Reading a nanobody interface, mutation by mutation

A lysine extends from a strand of the target, an archaeal PRC-barrel domain-containing protein, offering a binder both a positive charge and a hydrocarbon stem. Nearby lies a loop bearing a leucine and an alanine. The binder facing this site is a nanobody of 119 residues.

Target sequence: MKTKNMIGLKVITLDAQNLGEIDGVHADINTWKITDLDVKLNREAIKEMGLKKPKLGALIVCIPITYVKRFGDVITLNHTQEDIKNLKESTTTQNNKTSSDS

Starting nanobody: QVQLQESGGGLVQPGGSLRLSCAASGFTFREHFMYWVRQAPEKGLEWVSTIFAYGGDTYYKDSVKGRFTVSRDNAKNTLYLQMNSLKPEDAAQYYCATLDYGPDGKKYRGQGTQVTVSS

In silico complex, binder last:
């Protein structure tokens, strides 16, 4: 699978919920390996997970590449929608960790 | 047009077994992951099990893991769910389902088959 073709692919949870689509990829610049994917949540996923919908822009969840079970016509995860909700809530509270890198 | 037809439901006692079948047509069955969902009265759809395309890696909701086995026969376009050690909480209408890979992401499911567990 070509990594540039990942943008816009639908992301499906283990419990068959449509989260949204790939919005970006993160790579470790030292190893050139993909470490994380940005998923832009669709409106239904935001509602079902009880997240606050933004007035402007999109809600992005950054998931570890280890959550991906299969790359195909869609991306499927080995985690449920509830797992992704918990990840999003945790990631939102940790946005200052990378600023201490030196 | 996608058609999914479930069968094999019925009444069993707690601890009993049932095997559900789902006949599929109108799409290339072996290229699609398939899944089972269930719905008890006045409840939403609950995911039960998924089997992936071709090689068929399988996944289960924790509460059915070890008791249920999903399988597929790609030559017969048929999905199966073997349900052992049935509990009252497993009673539900069971649906065979798949997902359209297109931009709309439509979910398709059959008419369902009823599983009733009673003493």
């Amino acid at each position: 699978m070509k990594t540039k073709n990942m943008i816009g692919l639908k992301v499906i949870t283990l419990d068959a919920q449509n989260l949204g689509e790939i919005d970006g990829v993160h790579a470790d610049i030292n190893t050139w390996k993909i470490t994380d994917l940005d998923v832009k949540l669709n409106r239904e996923a935001i509602k079902e997970m009880g997240l606050k919908k933004p007035k402007l822009g999109a809600l992005i969840v950054c998931i570890p590449i280890t959550y991906v079970k299969r790359f195909g016509d869609v991306i499927t995860l080995n985690h449920t929608q509830e797992d992704i909700k918990n990840l999003k809530e945790s990631t939102t509270t940790q946005n200052n960790k990378t600023s201490s890198d030196s | 047009q996608v058609q999914l037809q479930e069968s094999g439901g019925g009444l069993v006692q707690p601890g009993g077994s049932l095997r559900l079948s789902c006949a599929a047509s109108g799409f290339t069955f072996r290229e699609h992951f398939m899944y089972w969902v269930r719905q008890a009265p006045e409840k939403g759809l609950e995911w039960v099990s998924t089997i992936f395309a071709y090689g068929g890696d399988t996944y289960y909701k924790d509460s059915v893991k070890g008791r249920f086995t999903v399988s597929r026969d790609n030559a017969k376009n048929t999905l199966y769910l073997q349900m052992n050690s049935l509990k009252p909480e497993d009673a539900a209408q069971y649906y065979c389902a798949t997902l359209d890979y297109g931009p709309d992401g439509k979910k398709y499911r059959g008419q369902g088959t009823q599983v009733t567990v009673s003493s």

All structures and effects on binding here are a computer model's best guesses, and none has been measured. Numbering runs sequentially along each chain and follows no antibody scheme. Residues belong to the binder unless marked as the target's.

At the start, Phe52 and Asp57 in the CDR2 loop meet target Lys69, while Thr50, Tyr59 and framework Trp47 gather around target Leu14. In CDR1, Phe33 rests on target Ile12 and Tyr35 on target Ala16. CDR3 sets Leu99 against target Ile12 and Tyr101 against target Val74, and adds hydrogen bonds from Lys107. This is the first working design, the name used here for the best one so far.

1. After the Gly55→Asp mutation, does binding to the target go down? Prediction: no, it goes up instead. Gly55, in CDR2, has no side chain and no lasting contact with the target. Aspartate supplies a negative charge that forms a salt bridge with target Lys69, already the partner of Asp57. The added attraction probably explains the gain, and Asp55 enters the working design.

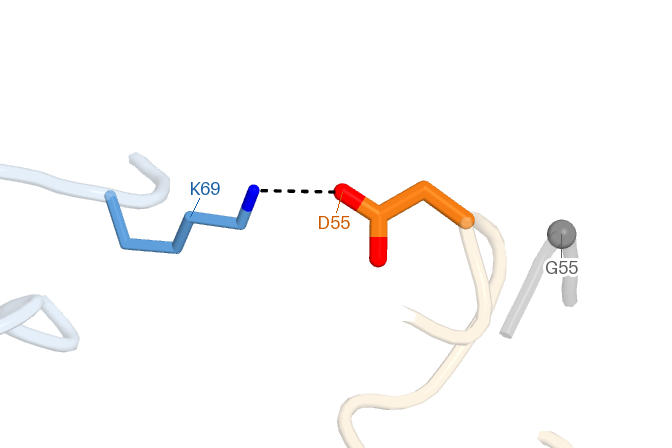
Gly55→Asp is shown beside target Lys69, with the old residue in gray, the new side chain in orange and the target in blue. In every panel, a dashed line is a polar contact in that particular model; the discussion ignores those that don't recur across predictions.

2. What is the verdict on Phe52→Leu, Tyr101→Phe and Gly105→Ala together? Prediction: very unfavourable, with much weaker binding. In the working design, Phe52 lies against target Leu14 and Lys69, Tyr101 meets target Val74, and Gly105 in CDR3 grazes target Lys10. The new design cannot be placed reliably on the target, so its contacts are unknown. A lost ring, a lost hydroxyl or a less flexible loop could each contribute, and none of these mutations is kept.

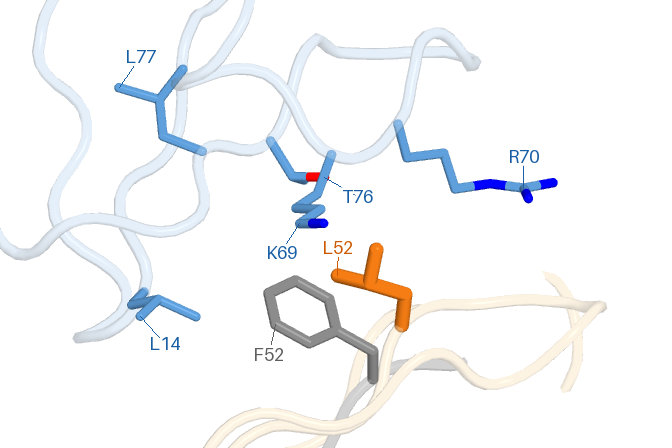
Phe52→Leu is shown among target Leu14, Lys69, Arg70, Thr76 and Leu77.

3. Does Asp55→Ile compromise recognition of the target? Prediction: yes, recognition suffers. The salt bridge with target Lys69 disappears, and the uncharged isoleucine finds no stable contact to replace it. Taken with the glycine comparison, this suggests that position 55 benefits from charge more than from bulk. Asp55 stays.

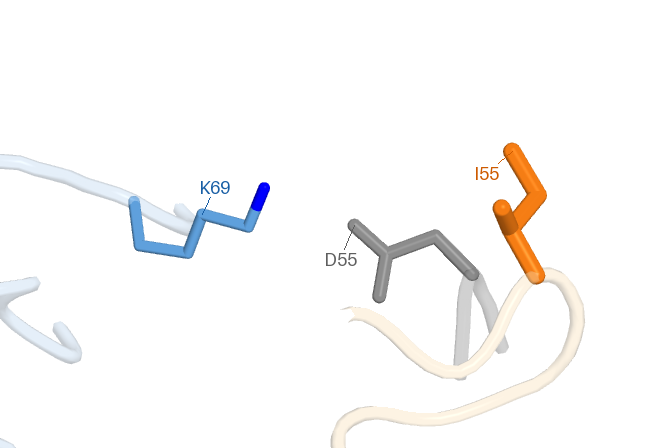
Asp55→Ile is shown next to target Lys69.

4. Keep, cut or indifferent: what is the call on Asp55→Leu, Tyr101→His and Asp104→Ser? Prediction: cut, as binding worsens. Leu55 gives up the salt bridge with target Lys69. In CDR3, His101 trades the tyrosine's contact with target Val74 for a backbone hydrogen bond to target Lys10, while position 104 shifts from brushing target Lys10 to brushing target Asn18. The missing charge is a likely cause, given design 3, though the other mutations may share the blame.

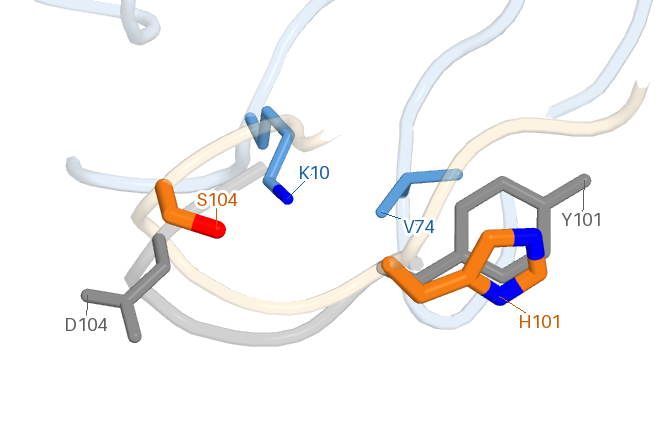
Tyr101→His and Asp104→Ser are shown with target Lys10 and Val74.

5. Does binding fall after Tyr35→Met, Phe52→Leu and Leu99→Trp? Prediction: yes, it falls steeply. The original side chains nestle against the target, Tyr35 at target Ala16, Phe52 at target Leu14 and Lys69, and Leu99 at target Ile12. No trustworthy arrangement emerges for the new complex. Removing aromatic rings in CDR1 and CDR2 while adding a large one in CDR3 may spoil the fit, but the effects cannot be separated. The working design stands.

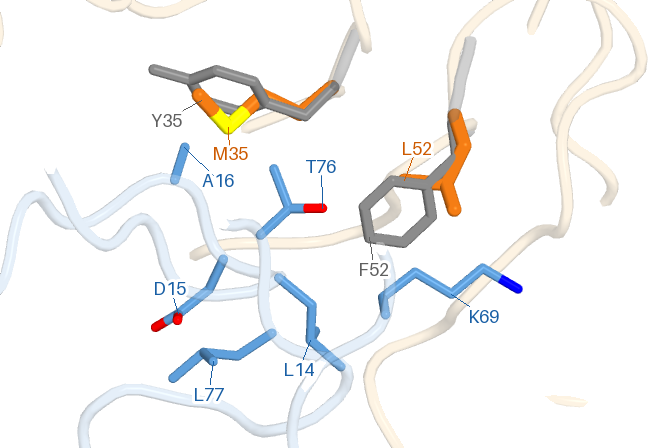
Phe52→Leu and Tyr35→Met are overlaid on the earlier design's pose, near target Leu14, Asp15, Ala16 and Lys69.

6. What is the verdict on Tyr54→His, Asp55→Pro and Pro103→Glu? Prediction: unfavourable, with weaker binding. In CDR2, His54 loses the tyrosine's faint touch on target Arg70, and Pro55 merely skims target Lys69 where aspartate makes a salt bridge. In CDR3, Glu103 lacks the proline's backbone hydrogen bond to target Lys10. Thr50 gains packing against target Leu14, apparently too little to offset these losses, and the design is set aside.

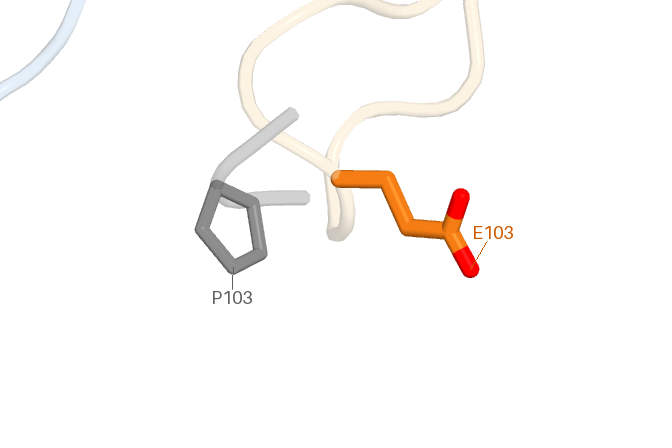
Pro103→Glu is shown with the old binder overlaid on the new pose and no target residue near enough to draw.

7. Do Tyr54→Trp, Tyr59→Leu and Tyr101→Arg compromise recognition? Prediction: yes, severely. Beforehand, Tyr54 just reaches target Arg70, Tyr59 leans on target Leu14 and Asn78, and Tyr101 covers target Val74. Afterwards, the binder's position is too uncertain to read contacts from. Losing the broad rings at 59 and 101 is a plausible cause, although neither is tested alone. All three tyrosines remain.

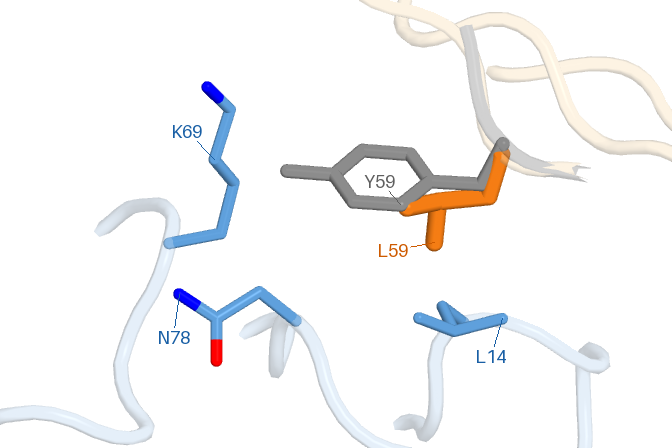
Tyr59→Leu is overlaid on the earlier design's pose, beside target Leu14, Lys69 and Asn78.

8. Is Phe33→Asp one to keep, one to cut, or a matter of indifference? Prediction: keep, as binding improves. Phe33, in CDR1, presses against target Ile12, Leu14 and Ala16, whereas the small, charged aspartate only brushes target Thr76. Giving up hydrophobic contact usually carries a cost, so the local contacts do not explain this result. Thr50 does gain packing on target Leu14, perhaps because the binder settles differently without the ring. Asp33 joins Asp55 in the working design.

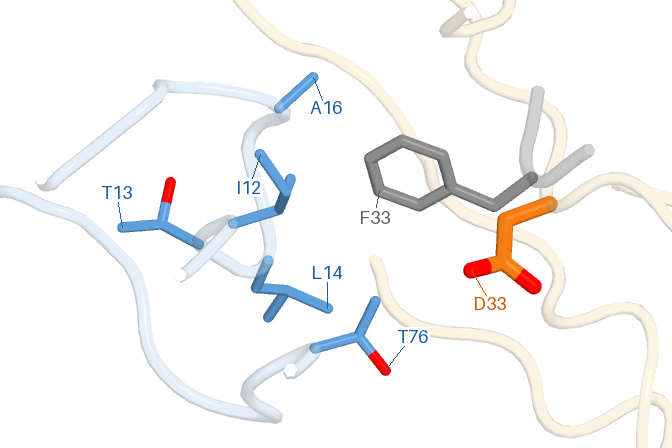
Phe33→Asp is shown among target Ile12, Thr13, Leu14, Ala16 and Thr76.

9. Does binding go down with Phe52→His? Prediction: yes, a long way down. Phenylalanine spans target Leu14 and Lys69, but histidine holds only the lysine, and nearby Tyr59 loses its contact with target Asn78. A smaller, more polar ring seems a poor partner for the leucine. This single mutation also makes Phe52→Leu a stronger suspect in designs 2 and 5. Phe52 is retained.

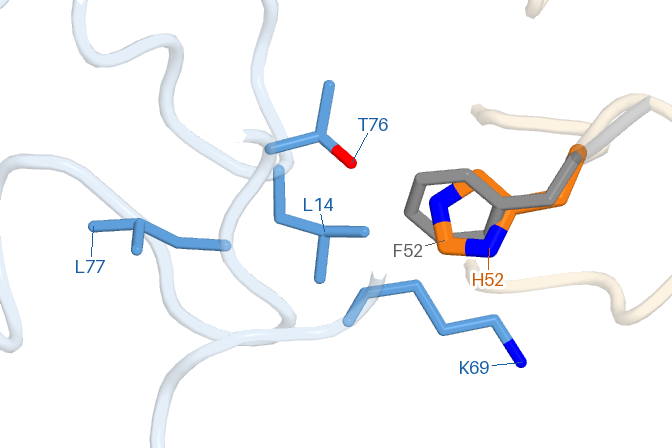
Phe52→His is shown with target Leu14, Lys69, Thr76 and Leu77.

10. What is the verdict on Asp104→Gln, Gly105→Ile and Lys107→Leu, all in CDR3? Prediction: favourable, with improved binding. Positions 104 and 105 give up glancing contacts with target Lys10, and Ile105 settles against target Ile12 and Asn18. Leu107 only grazes target Ala16, losing the lysine's hydrogen bonds to that residue's backbone and to target Gln17. Leu99 also leaves target Ile12, and Pro103 loses its backbone hydrogen bond to target Lys10. The new isoleucine packing may outweigh all this, but the credit belongs to the group, and all three mutations enter the working design.

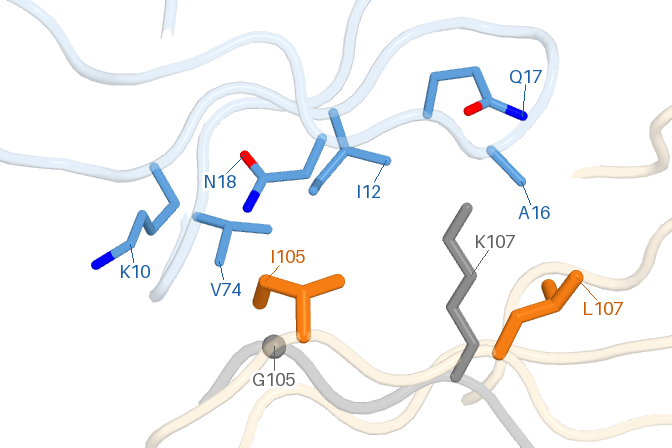
Gly105→Ile and Lys107→Leu are shown with target Lys10, Ile12, Ala16, Gln17, Asn18 and Val74.

11. Does the reversal Leu107→Lys compromise recognition? Prediction: no, recognition is essentially unaffected. Leucine lightly touches target Ala16, and lysine does the same with target Ala16 and Gln17, without recovering its hydrogen bonds. Ile105 exchanges target Asn18 for target Lys10, and Asp33 loses a salt bridge that it makes with target Arg70 in the current working design. Position 107 appears tolerant in this setting, and Leu107 stays.

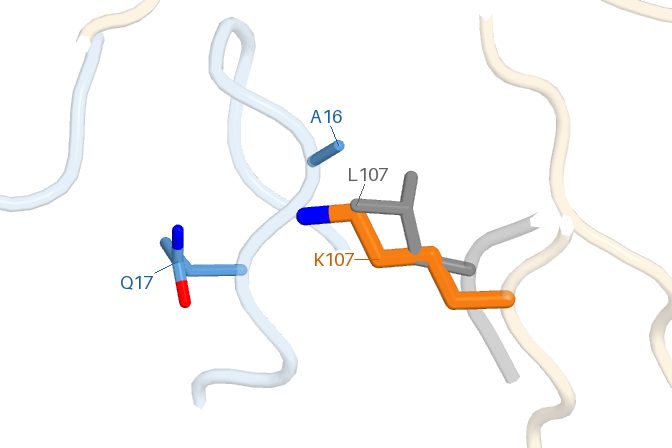
Leu107→Lys is shown beside target Ala16 and Gln17.

12. What is the call on Leu99→Met: keep, cut or indifferent? Prediction: indifferent, as binding is about flat. Leu99 now rests on target Ala16. The longer, flexible methionine preserves that contact and reaches target Ile12, while Ile105 adds a contact with target Lys10. Touching more of the target need not improve predicted binding, and the working design keeps leucine.

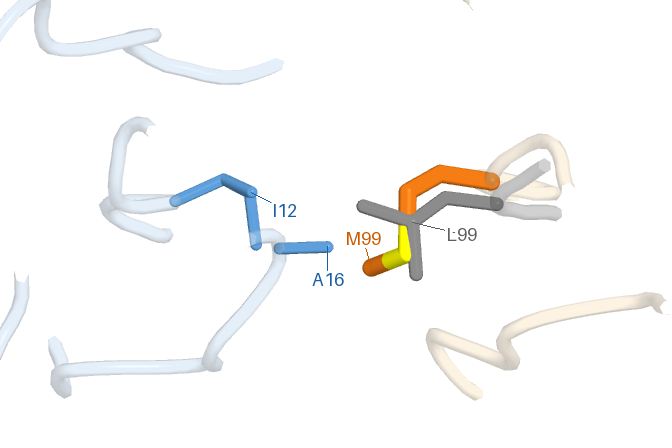
Leu99→Met is shown beside target Ile12 and Ala16.

13. After Asp33→Leu, does binding drop? Prediction: yes, it drops. The salt bridge with target Arg70 gives way to a faint contact with target Thr76, and Leu99 moves from target Ala16 to target Ile12. Both leucine and phenylalanine trail aspartate here, suggesting a preference for a small acidic side chain over a greasy one. The bridge may be only part of the reason, since design 11 loses it without a clear penalty. Asp33 remains.

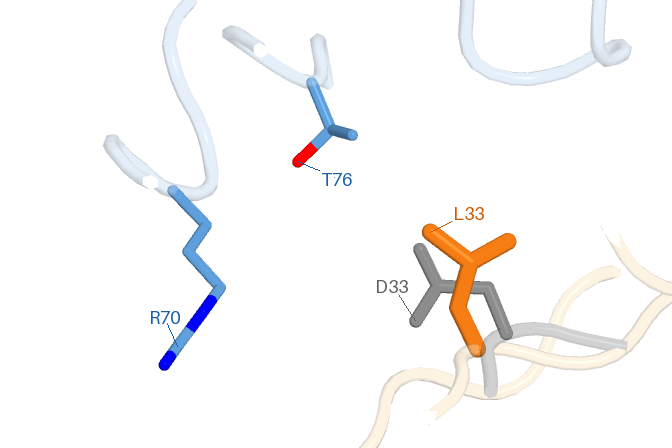
Asp33→Leu is shown with target Arg70 and Thr76.

14. What is the verdict on Leu99→Ile? Prediction: neutral, with binding about unchanged. Isoleucine sits against target Ala16 as leucine does, while Ile105 swaps target Ile12 for target Lys10. Position 99 seems to accept medium-sized hydrophobic side chains of several shapes. The working design does not change.

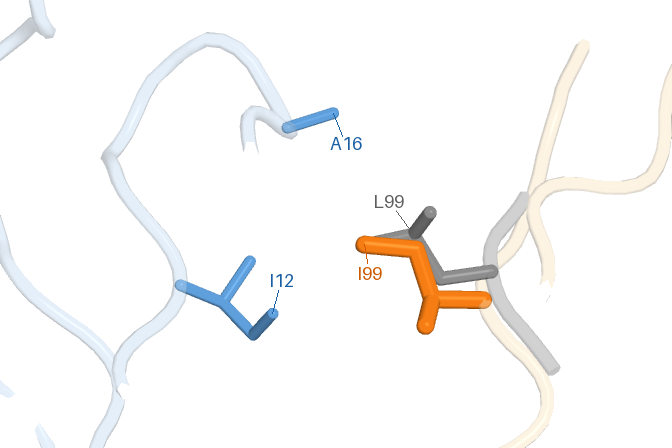
Leu99→Ile is shown near target Ile12 and Ala16.

15. Does Thr50→Glu compromise recognition of the target? Prediction: yes, very badly. Thr50, in CDR2, both hydrogen-bonds to the backbone of target Leu14 and fits against that residue. With glutamate, no dependable bound structure is found. A longer, charged side chain probably fits poorly in this close space, and target Asp15 could repel it. Thr50 stays.

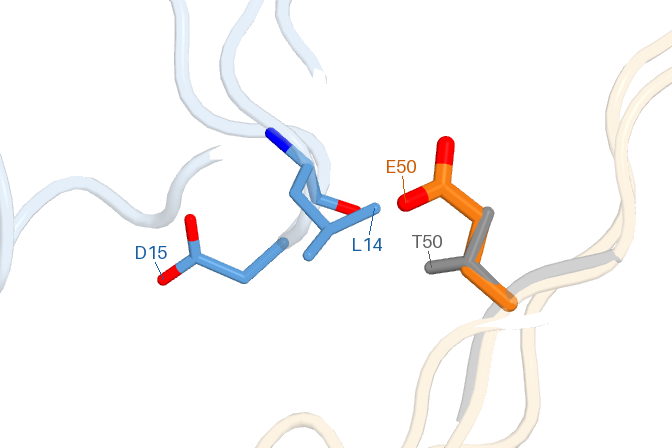
Thr50→Glu is overlaid on the earlier design's pose, next to target Leu14 and Asp15.

16. Keep, cut or indifferent for Tyr35→Met, Thr50→Met and Asp55→Gln? Prediction: cut, as binding worsens greatly. These mutations remove the ring lying on target Ala16, the hydroxyl suited to the backbone of target Leu14 and the charge paired with target Lys69. The resulting complex is too uncertain to show what replaces them. Earlier single mutations cast suspicion on positions 50 and 55, while the share of Tyr35→Met is unresolved.

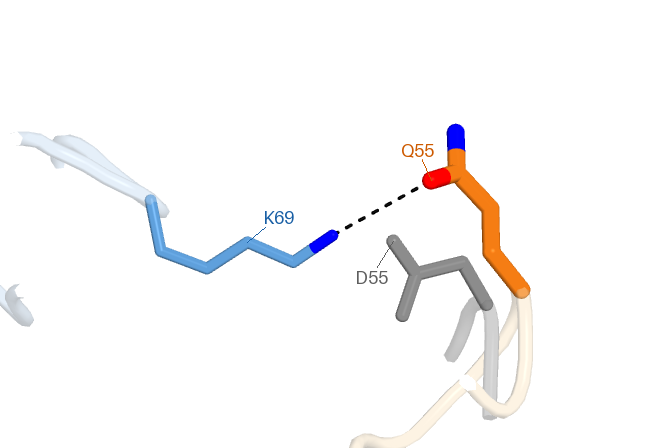
Asp55→Gln is shown beside target Lys69.

The best overall is design 10, which carries Phe33→Asp, Gly55→Asp, Asp104→Gln, Gly105→Ile and Lys107→Leu. It is predicted to bind far better than the start, and its interface is modelled with confidence.

Final nanobody: QVQLQESGGGLVQPGGSLRLSCAASGFTFREHDMYWVRQAPEKGLEWVSTIFAYDGDTYYKDSVKGRFTVSRDNAKNTLYLQMNSLKPEDAAQYYCATLDYGPQIKLYRGQGTQVTVSS

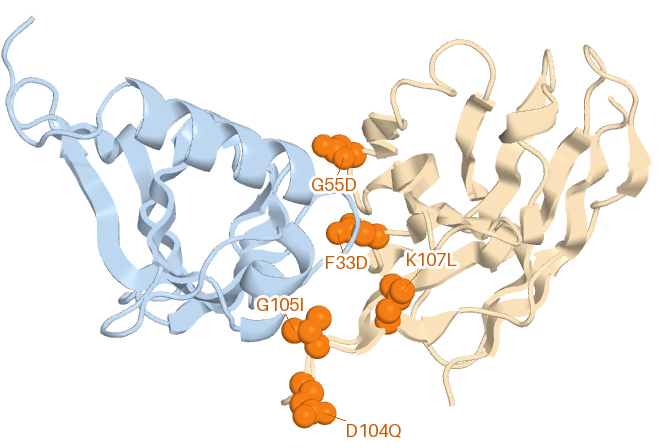
The whole final complex is shown with the target in pale blue, the binder in pale orange and the side chains that differ from the start as orange spheres.

The predictions favour a binder that surrounds target Leu14 and offers acids to the basic residues nearby. Around the leucine, that means aromatic side chains at Trp47, Phe52 and Tyr59, plus a small hydrogen-bonding one at Thr50, with the most direct evidence for positions 50 and 52. The acids are Asp55 and Asp57 facing target Lys69, and Asp33 facing target Arg70.

Tyr35 and Leu99 on target Ala16, Tyr101 on target Val74, and Ile105 on target Ile12 and Asn18 complete the modelled interface. Position 99 also accepts methionine or isoleucine, and position 107 takes leucine or lysine. The predictions argue against hydrophobic replacements at 33 or 55, a long charged side chain at 50, a smaller polar ring at 52, and replacing several interface aromatics at once.